Designing a minibinder against NifQ

The target was the nitrogen fixation protein NifQ from Acidithiobacillus.

Target sequence: MKTAIYDILMSGRNPDEAFSDARFFALCISHRAMERKGNISMALGLETRQLRHLFSRYFPQIEESRSTAQCTKVYLHSAAGGTFLCQCQGKENKAPARDEETGDLVKLLLDHRAGVHQATEWVAAILAAGCLGNDHLWQDLGLTSREDLSDIIKHHFPGLYFKNTGNMKWKKFFYKQLCDQAEVRLCQAPSCAVCHDYAQCFGPEDANGWNLLAAQG

Starting binder sequence: MSEEEKFLEKLKEFYEEFSEYMTEDQKEIYKKIMEVIENEGFSVELLKLLQKFRKSVRESELGDEIKKLLQKHFEAVNEPFNAIFELLDILDDD

Structure prediction before any mutation:
């Protein structure tokens, strides 16, 4: 479905930046904006500073249309992109990228990157945040198809793209990679108790990772 | 009906109901909004004009009650854009 926000973003895109990156960002941003579930930068897995940089680079004409006086959407928040679900009293505001699970996903993605480009870091964060959703990854991101998702993964993370030889659903594949990495580290651990505790804390939880990927259909 | 046509209808209904409360400058901006959506659809130019109208109402010599009336009802017409306005406000909060 075509959205007003997507069309506005793409009409104002920087023609010197890759169309496929701009399209990916516009689809993801418009999807999160339409969800209306609080802070958009948090939902995208980006700090406000990162989102601002993304806009300056990919959608500069949108930057030029900003209005500073109208919206007082304070939302209690938060320079760091805010904590919509206010999880803790007495804690500092956390960027979404500080969550242990999304941090592991971002590291996995970046370890398989094609090159050192700022956009790849933003794509990694957005993909990791999308993995926290309950549906197929491409649906949780607001993409139009699984092919859209596969194309962006091939472009930024070819190492993971070509490892998915069984054409596994992407969330299931990413959590399997993390589980396999956890097993390798635990095999170097000094005791079985450490291996057991590590799998419970850092590997795909038996229900969590695989249940999400099963829901991808 | 396309999303552009539905939005244009809402814009026309607002203008018909509230144009008597607008300044001449505001009326000109508003007519350009309707022209741009009709000719170009959803675009950066439309976004710029929507913001220009919002700013014109906010900064005008209109009485506070008229400003509140225009602002309240125009925000309702702009519901599809409220998310992007909120995003732009977040970008300004550094």
């Amino acid at each position: 479905m075509k959205t007003a926000i997507y069309d506005i973003l793409m009409s104002g895109r920087n023609p010197d930046e890759a169309f496929s990156d701009a399209r990916f960002f516009a689809l993801c941003i418009s999807h999160r904006a339409m969800e209306r579930k609080g802070n958009i930068s948090m939902a995208l897995g980006l700090e406000t500073r990162q989102l601002r940089h993304l806009f300056s680079r990919y959608f500069p004409q949108i930057e030029e249309s900003r209005s500073t006086a109208q919206c007082t959407k304070v939302y209690l928040h938060s320079a760091a992109g805010g904590t919509f679900l206010c999880q803790c009293q007495g804690k500092e505001n956390k960027a979404p990228a500080r969550d242990e699970e999304t941090g592991d996903l971002v590291k996995l993605l970046l370890d398989h990157r094609a090159g050192v480009h700022q956009a790849t870091e933003w794509v990694a964060a957005i993909l990791a945040a999308g993995c926290l959703g309950n549906d197929h990854l491409w649906q949780d991101l607001g993409l139009t198809s699984r092919e859209d998702l596969s194309d962006i993964i091939k472009h930024h993370f070819p190492g993971l793209y070509f490892k998915n030889t069984g054409n596994m659903k992407w969330k299931k594949f990413f959590y399997k990679q993390l589980c396999d990495q956890a097993e390798v580290r635990l095999c170097q651990a000094p005791s079985c108790a450490v291996c057991h505790d590590y799998a419970q804390c850092f590997g795909p939880e038996d229900a969590n990772g695989w249940n999400l990927l099963a829901a991808q259909g | 009906m396309s999303e552009e046509e539905k939005f244009l209808e809402k814009l026309k209904e607002f203008y018909e109901e509230f144009s008597e409360y607008m300044t001449e400058d505001q009326k000109e901006i508003y007519k350009k909004i309707m022209e741009v959506i009709e000719n170009e659809g959803f675009s950066v130019e439309l976004l710029k004009l929507l913001q220009k109208f919002r700013k014109s109402v906010r900064e005008s010599e209109l009485g506070d009650e008229i400003k509140k009336l225009l602002q309240k009802h125009f925000e309702a017409v702009n519901e599809p854009f409220n998310a992007i306005f909120e995003l732009l406000d977040i970008l300004d909060d550094d």

All structures and binding effects here were computed, and would need experiments to confirm them.

The first mutant, L47E/L88R, changed two leucines of the starting binder, which served as the reference. L47 lay against target I8 and I62, and L88 against target R66. Predicted affinity fell, and no reliable binding mode emerged. Glutamate probably suited the isoleucines poorly, and arginine may have been repelled by R66.

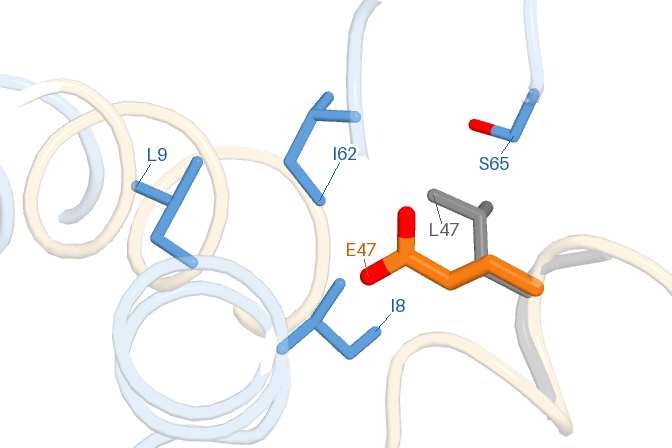
L47E, overlaid on the reference pose near target I8, L9, I62 and S65, with the old side chain gray, the new one orange and target residues blue. Only one of the repeated predictions is pictured each time, with dashes for its possible hydrogen bonds; some don't hold up in repeat predictions, and the text doesn't count them.

In E3K/L91M, binder E3 only grazed the target's N-terminus, whereas L91 nestled among target L51, R52 and F55 and made backbone hydrogen bonds to R52 and R66. The pair was predicted to be tolerated, with no gain. K3 formed a salt bridge with target D7, while M91 kept the leucine's contacts and also leaned on R66. A flexible hydrophobic side chain could apparently stand in for leucine.

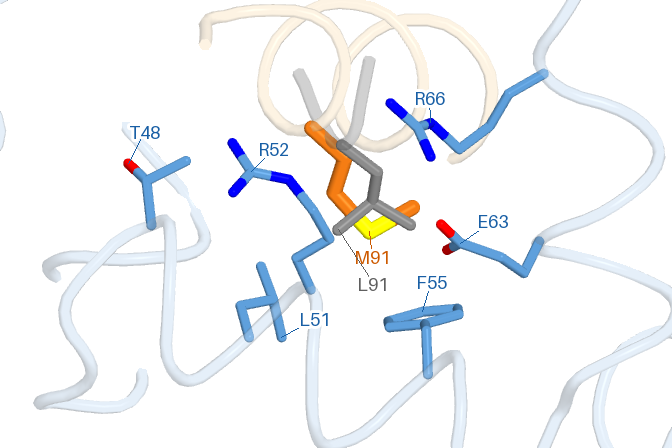
L91M with target L51, R52, F55 and R66.

L88A/L91V shortened the leucines that met target R66 and the L51/R52/F55 patch, respectively. This was expected to hurt, and the complex could not be modelled with confidence. The smaller side chains may have left the surface underfilled, and valine also favors helices less than leucine does.

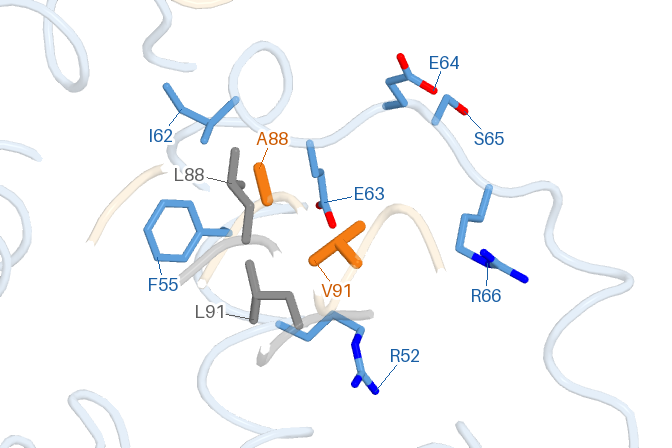
L88A/L91V with target R52, F55, I62 and R66.

L47K/I84V altered the leucine beside target I8 and I62, along with an isoleucine that brushed target I5, I8 and L9. The predicted effect was negative, with no dependable placement of the binder. Both charges had now fared poorly at binder position 47, suggesting a need for nonpolar contact, although each had come with a second substitution.

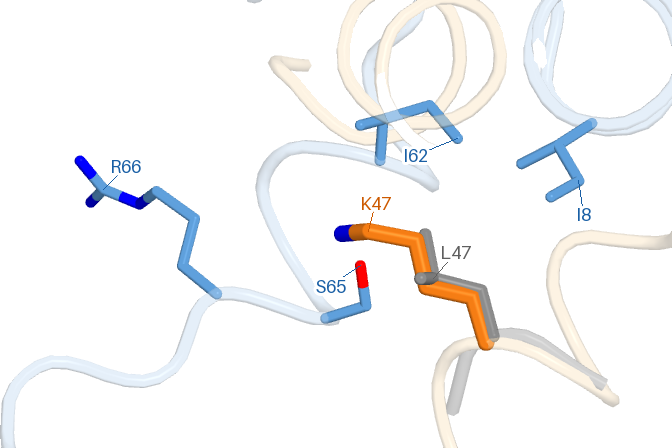
L47K, overlaid on the reference pose near target I8, I62, S65 and R66.

In R58I/E75D, the binder's arginine had rested on target A69 and Q70, while its glutamate had no lasting contact. Predicted affinity was essentially unchanged. I58 reached target Y75, and D75 remained unengaged. Elsewhere, binder E3 gained a hydrogen bond to target M1, but L47 and K48 lost contact with target I62 and S65, so gains and losses may have cancelled.

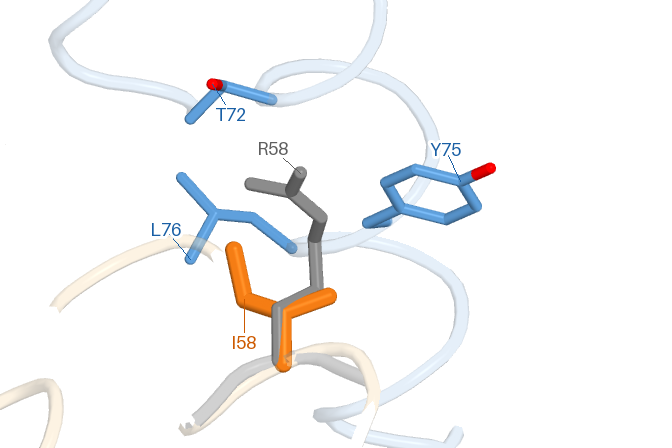
R58I with target T72, Y75 and L76, the old binder overlaid on the new pose.

L47W/P80S replaced the leucine on target I8 and I62 and a proline at the fringe of target I5 and M34. The predicted effect was neutral. W47 retained both isoleucine contacts and hydrogen-bonded to target S65, while S80 touched target M1. Position 47 seemed to have room for a large ring.

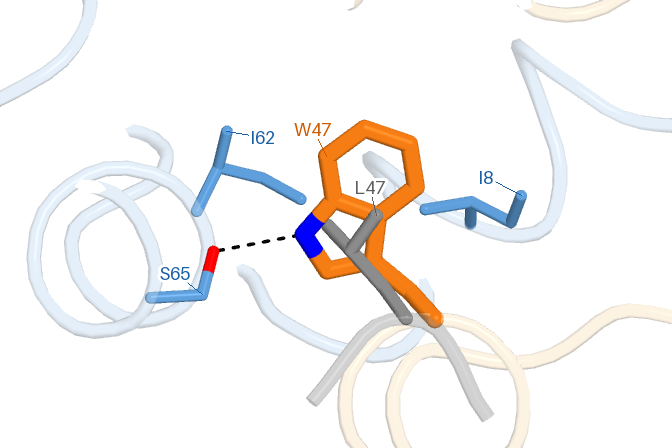
L47W with target I8, I62 and S65.

F42V/L87M changed a loop phenylalanine lying on target A4 and a leucine seated against target I40, L51 and F55. The mutant was predicted to be damaging and yielded no trustworthy complex. Valine may have been too short to reach A4, or methionine may have fitted the hydrophobic patch less well.

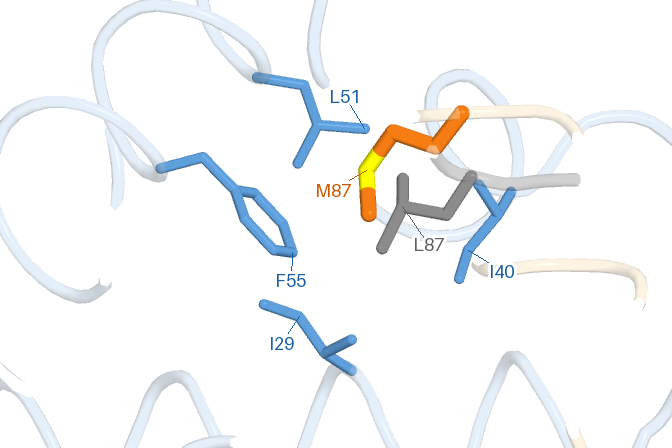
L87M with target I29, I40, L51 and F55.

R58P/I90L replaced the arginine on target A69 and Q70 and an isoleucine that only skimmed target T48 and R52. Predicted affinity dropped, and the binder's position became uncertain. Since the arginine had already proved replaceable, proline's disruption of the binder's third helix was the likelier cause.

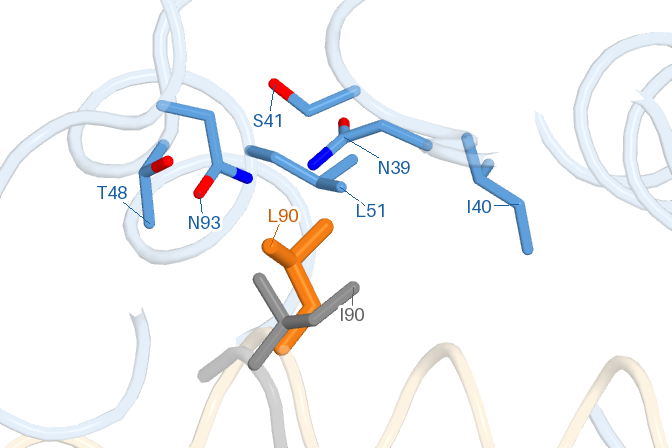
I90L with target I40, S41, T48 and L51.

R58V/Q71L again changed the arginine on target A69 and Q70, together with a glutamine that had no persistent partner. This was expected to help, and the mutant became the reference. V58 met target T72 and Y75, L71 met target Y75 and L76, and binder K67 also settled against that tyrosine. The substitutions appeared to build a hydrophobic cluster around it. The similar I58 had brought no gain, hinting that L71 mattered, but it was never tested alone.

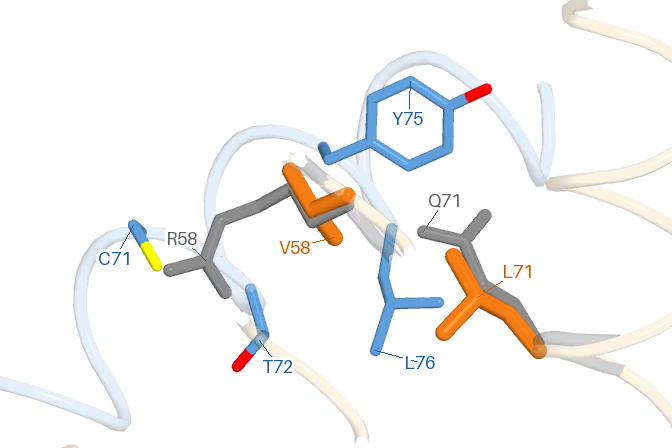
R58V/Q71L with target C71, T72, Y75 and L76, the old binder overlaid on the new pose.

Next came L47F/E75Y/P80E/D92S. In the reference, L47 touched target I8, E75 lay on target L76 and F84, P80 grazed target M1, and D92 formed a salt bridge with target R66. Predicted affinity rose, and all four substitutions were carried forward. F47 spanned target I8 and I62, and binder Y75 covered target L76 and A79. E80 hydrogen-bonded to target T3 and the backbone of A4 and I5, while S92 traded the salt bridge for a hydrogen bond to the backbone of target S67. Broader packing and the anchoring of E80 at the start of a target helix plausibly contributed, though no substitution could be credited individually.

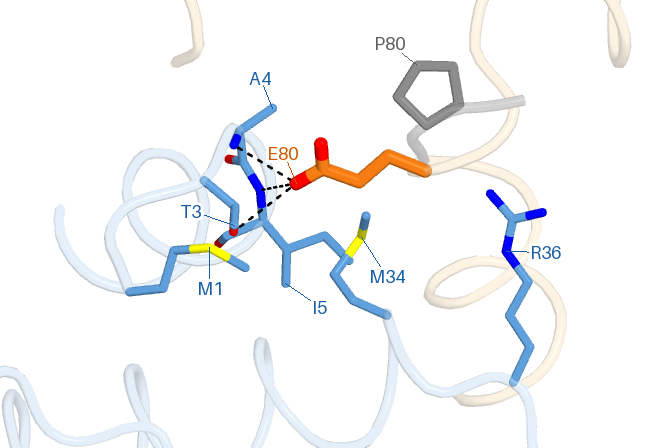
P80E with target M1, T3, A4, I5 and M34.

K67Y/L87Y put tyrosines in place of the lysine on target Y75 and the leucine on target I40, L51 and F55. The predicted effect was strongly negative, leaving no credible binding mode. A bulky ring with a polar hydroxyl may have overcrowded the leucine's site. With the earlier L87M mutant, this suggested a close fit there, though K67Y could also have been responsible.

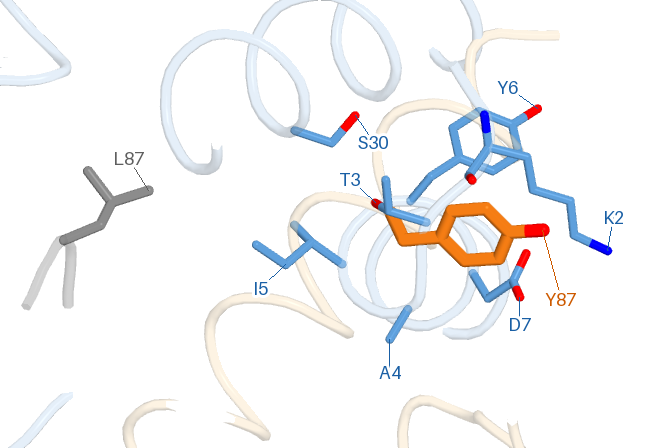
L87Y, overlaid on the reference pose, with target residues K2 to D7 and S30.

In A83E/I84L, the binder's alanine had contacted target A33 and its isoleucine target I5. The pair was predicted to be advantageous and became the new reference. E83 kept A33, extended to target R36 and hydrogen-bonded to the backbone of target G38, whereas L84 only brushed target I5 and F55. The contacts pointed toward the glutamate, whose length and charge would suit this basic loop.

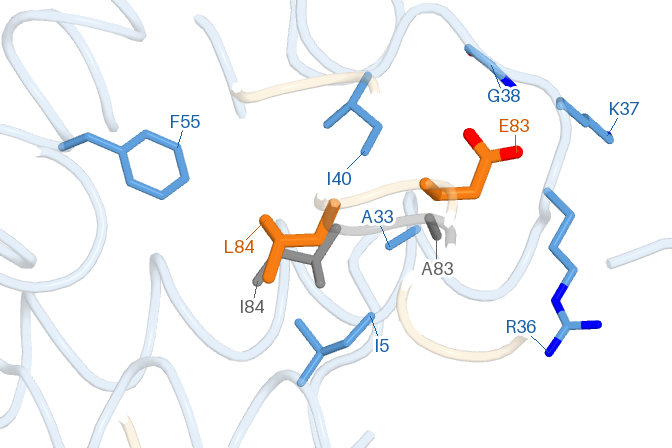
A83E/I84L with target I5, A33, R36, G38 and F55.

E59Q/Y75Q/E80L/L88E changed four contacting residues: E59 on target A69, Y75 on target L76 and A79, E80 on target M34, and L88 on target F55, I62 and R66. Predicted affinity fell sharply, and no convincing complex remained. Placing a carboxylate against F55 and I62 was probably costly, as perhaps was losing the tyrosine ring. All three mutants that replaced binder L88 had now fared poorly, though always with other changes.

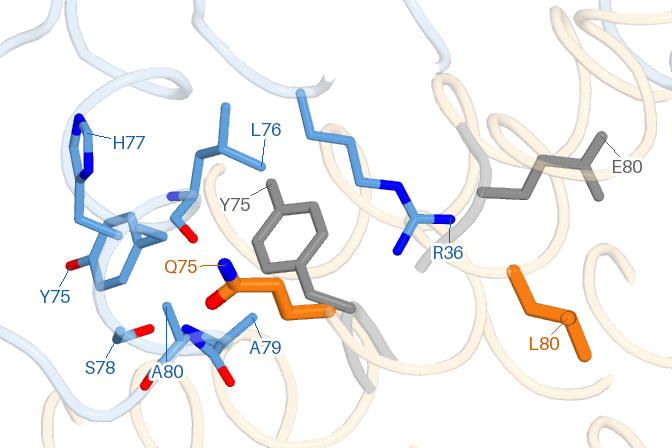
Y75Q/E80L, overlaid on the reference pose near target R36, Y75, L76 and A79.

In S43Q/V44E/E83R/D93R, S43 was peripheral to target I8 and S11, while V44 fitted against target S11, G12, Q61 and I62, with a backbone hydrogen bond to S11. E83 adjoined target R36, and D93 formed a salt bridge with target K73. The combination was expected to hurt severely, and the binder could not be placed reliably. It likely forced a charge into the valine's snug site and set two arginines against positive target residues.

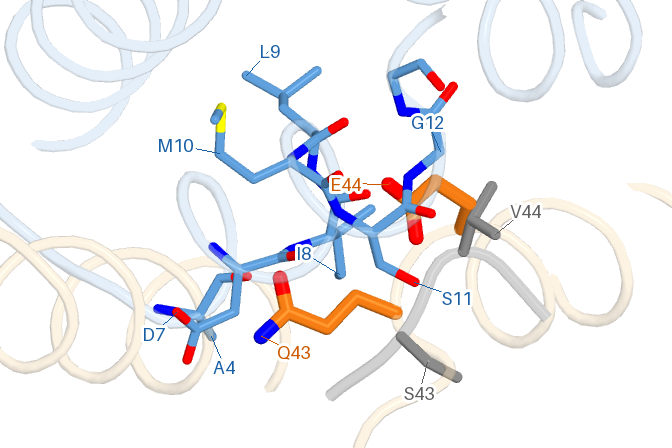
S43Q/V44E, overlaid on the reference pose near target D7, I8, S11 and G12.

Q51L/D89M replaced a glutamine hydrogen-bonded to the backbone of target S65 and an aspartate lying against target K73. The predicted effect was positive, and both substitutions were kept. Binder L51 rested on target A69, while M89 preserved a backbone hydrogen bond to target K73 and added contacts with A69 and L76. The binder also shifted: its K55 reached target T68 and C71, and its Y75 left target L76. Added nonpolar contact probably helped, but could not be separated from this movement.

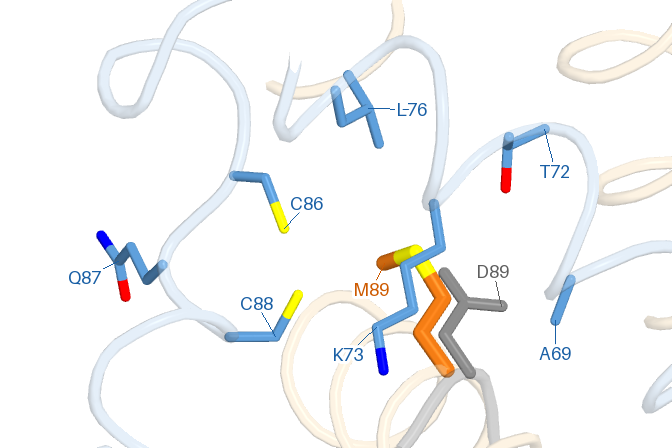
D89M with target A69, T72, K73 and L76.

This last mutant was the best overall, with a confidently modelled interface and predicted binding far better than at the start. It carried L47F/Q51L/R58V/Q71L/E75Y/P80E/A83E/I84L/D89M/D92S.

Final binder sequence: MSEEEKFLEKLKEFYEEFSEYMTEDQKEIYKKIMEVIENEGFSVELFKLLLKFRKSVVESELGDEIKKLLLKHFYAVNEEFNELFELLMILSDD

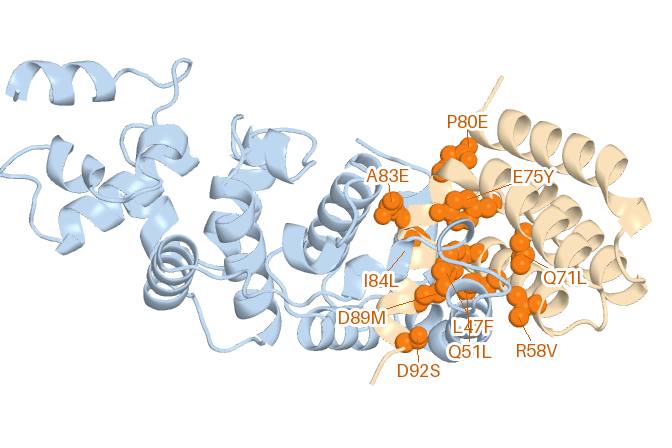
The final complex, with the target pale blue, the binder pale orange and side chains that differ from the start shown as orange spheres.

The predictions favored a largely hydrophobic interface carried by the binder's third and fourth helices. Target I8 and I62 suited a large nonpolar side chain at binder position 47, with valine nearby at 44. The target surface formed by I40, L51, F55 and I62 favored leucines at binder 87, 88 and 91, with methionine tolerated at 91. Nonpolar residues at binder 58 and 71 suited target Y75, as those at binder 51 and 89 suited target A69. Around the edges, acidic residues at binder 83 and 93 complemented target R36 and K73.

The predictions disfavored mutants with charges at binder 44, 47 or 88, shortened side chains at 88 and 91, replacements for L87, proline at 58, or arginines facing the target's basic residues. Because substitutions always came in groups, these preferences remained inferences from combinations.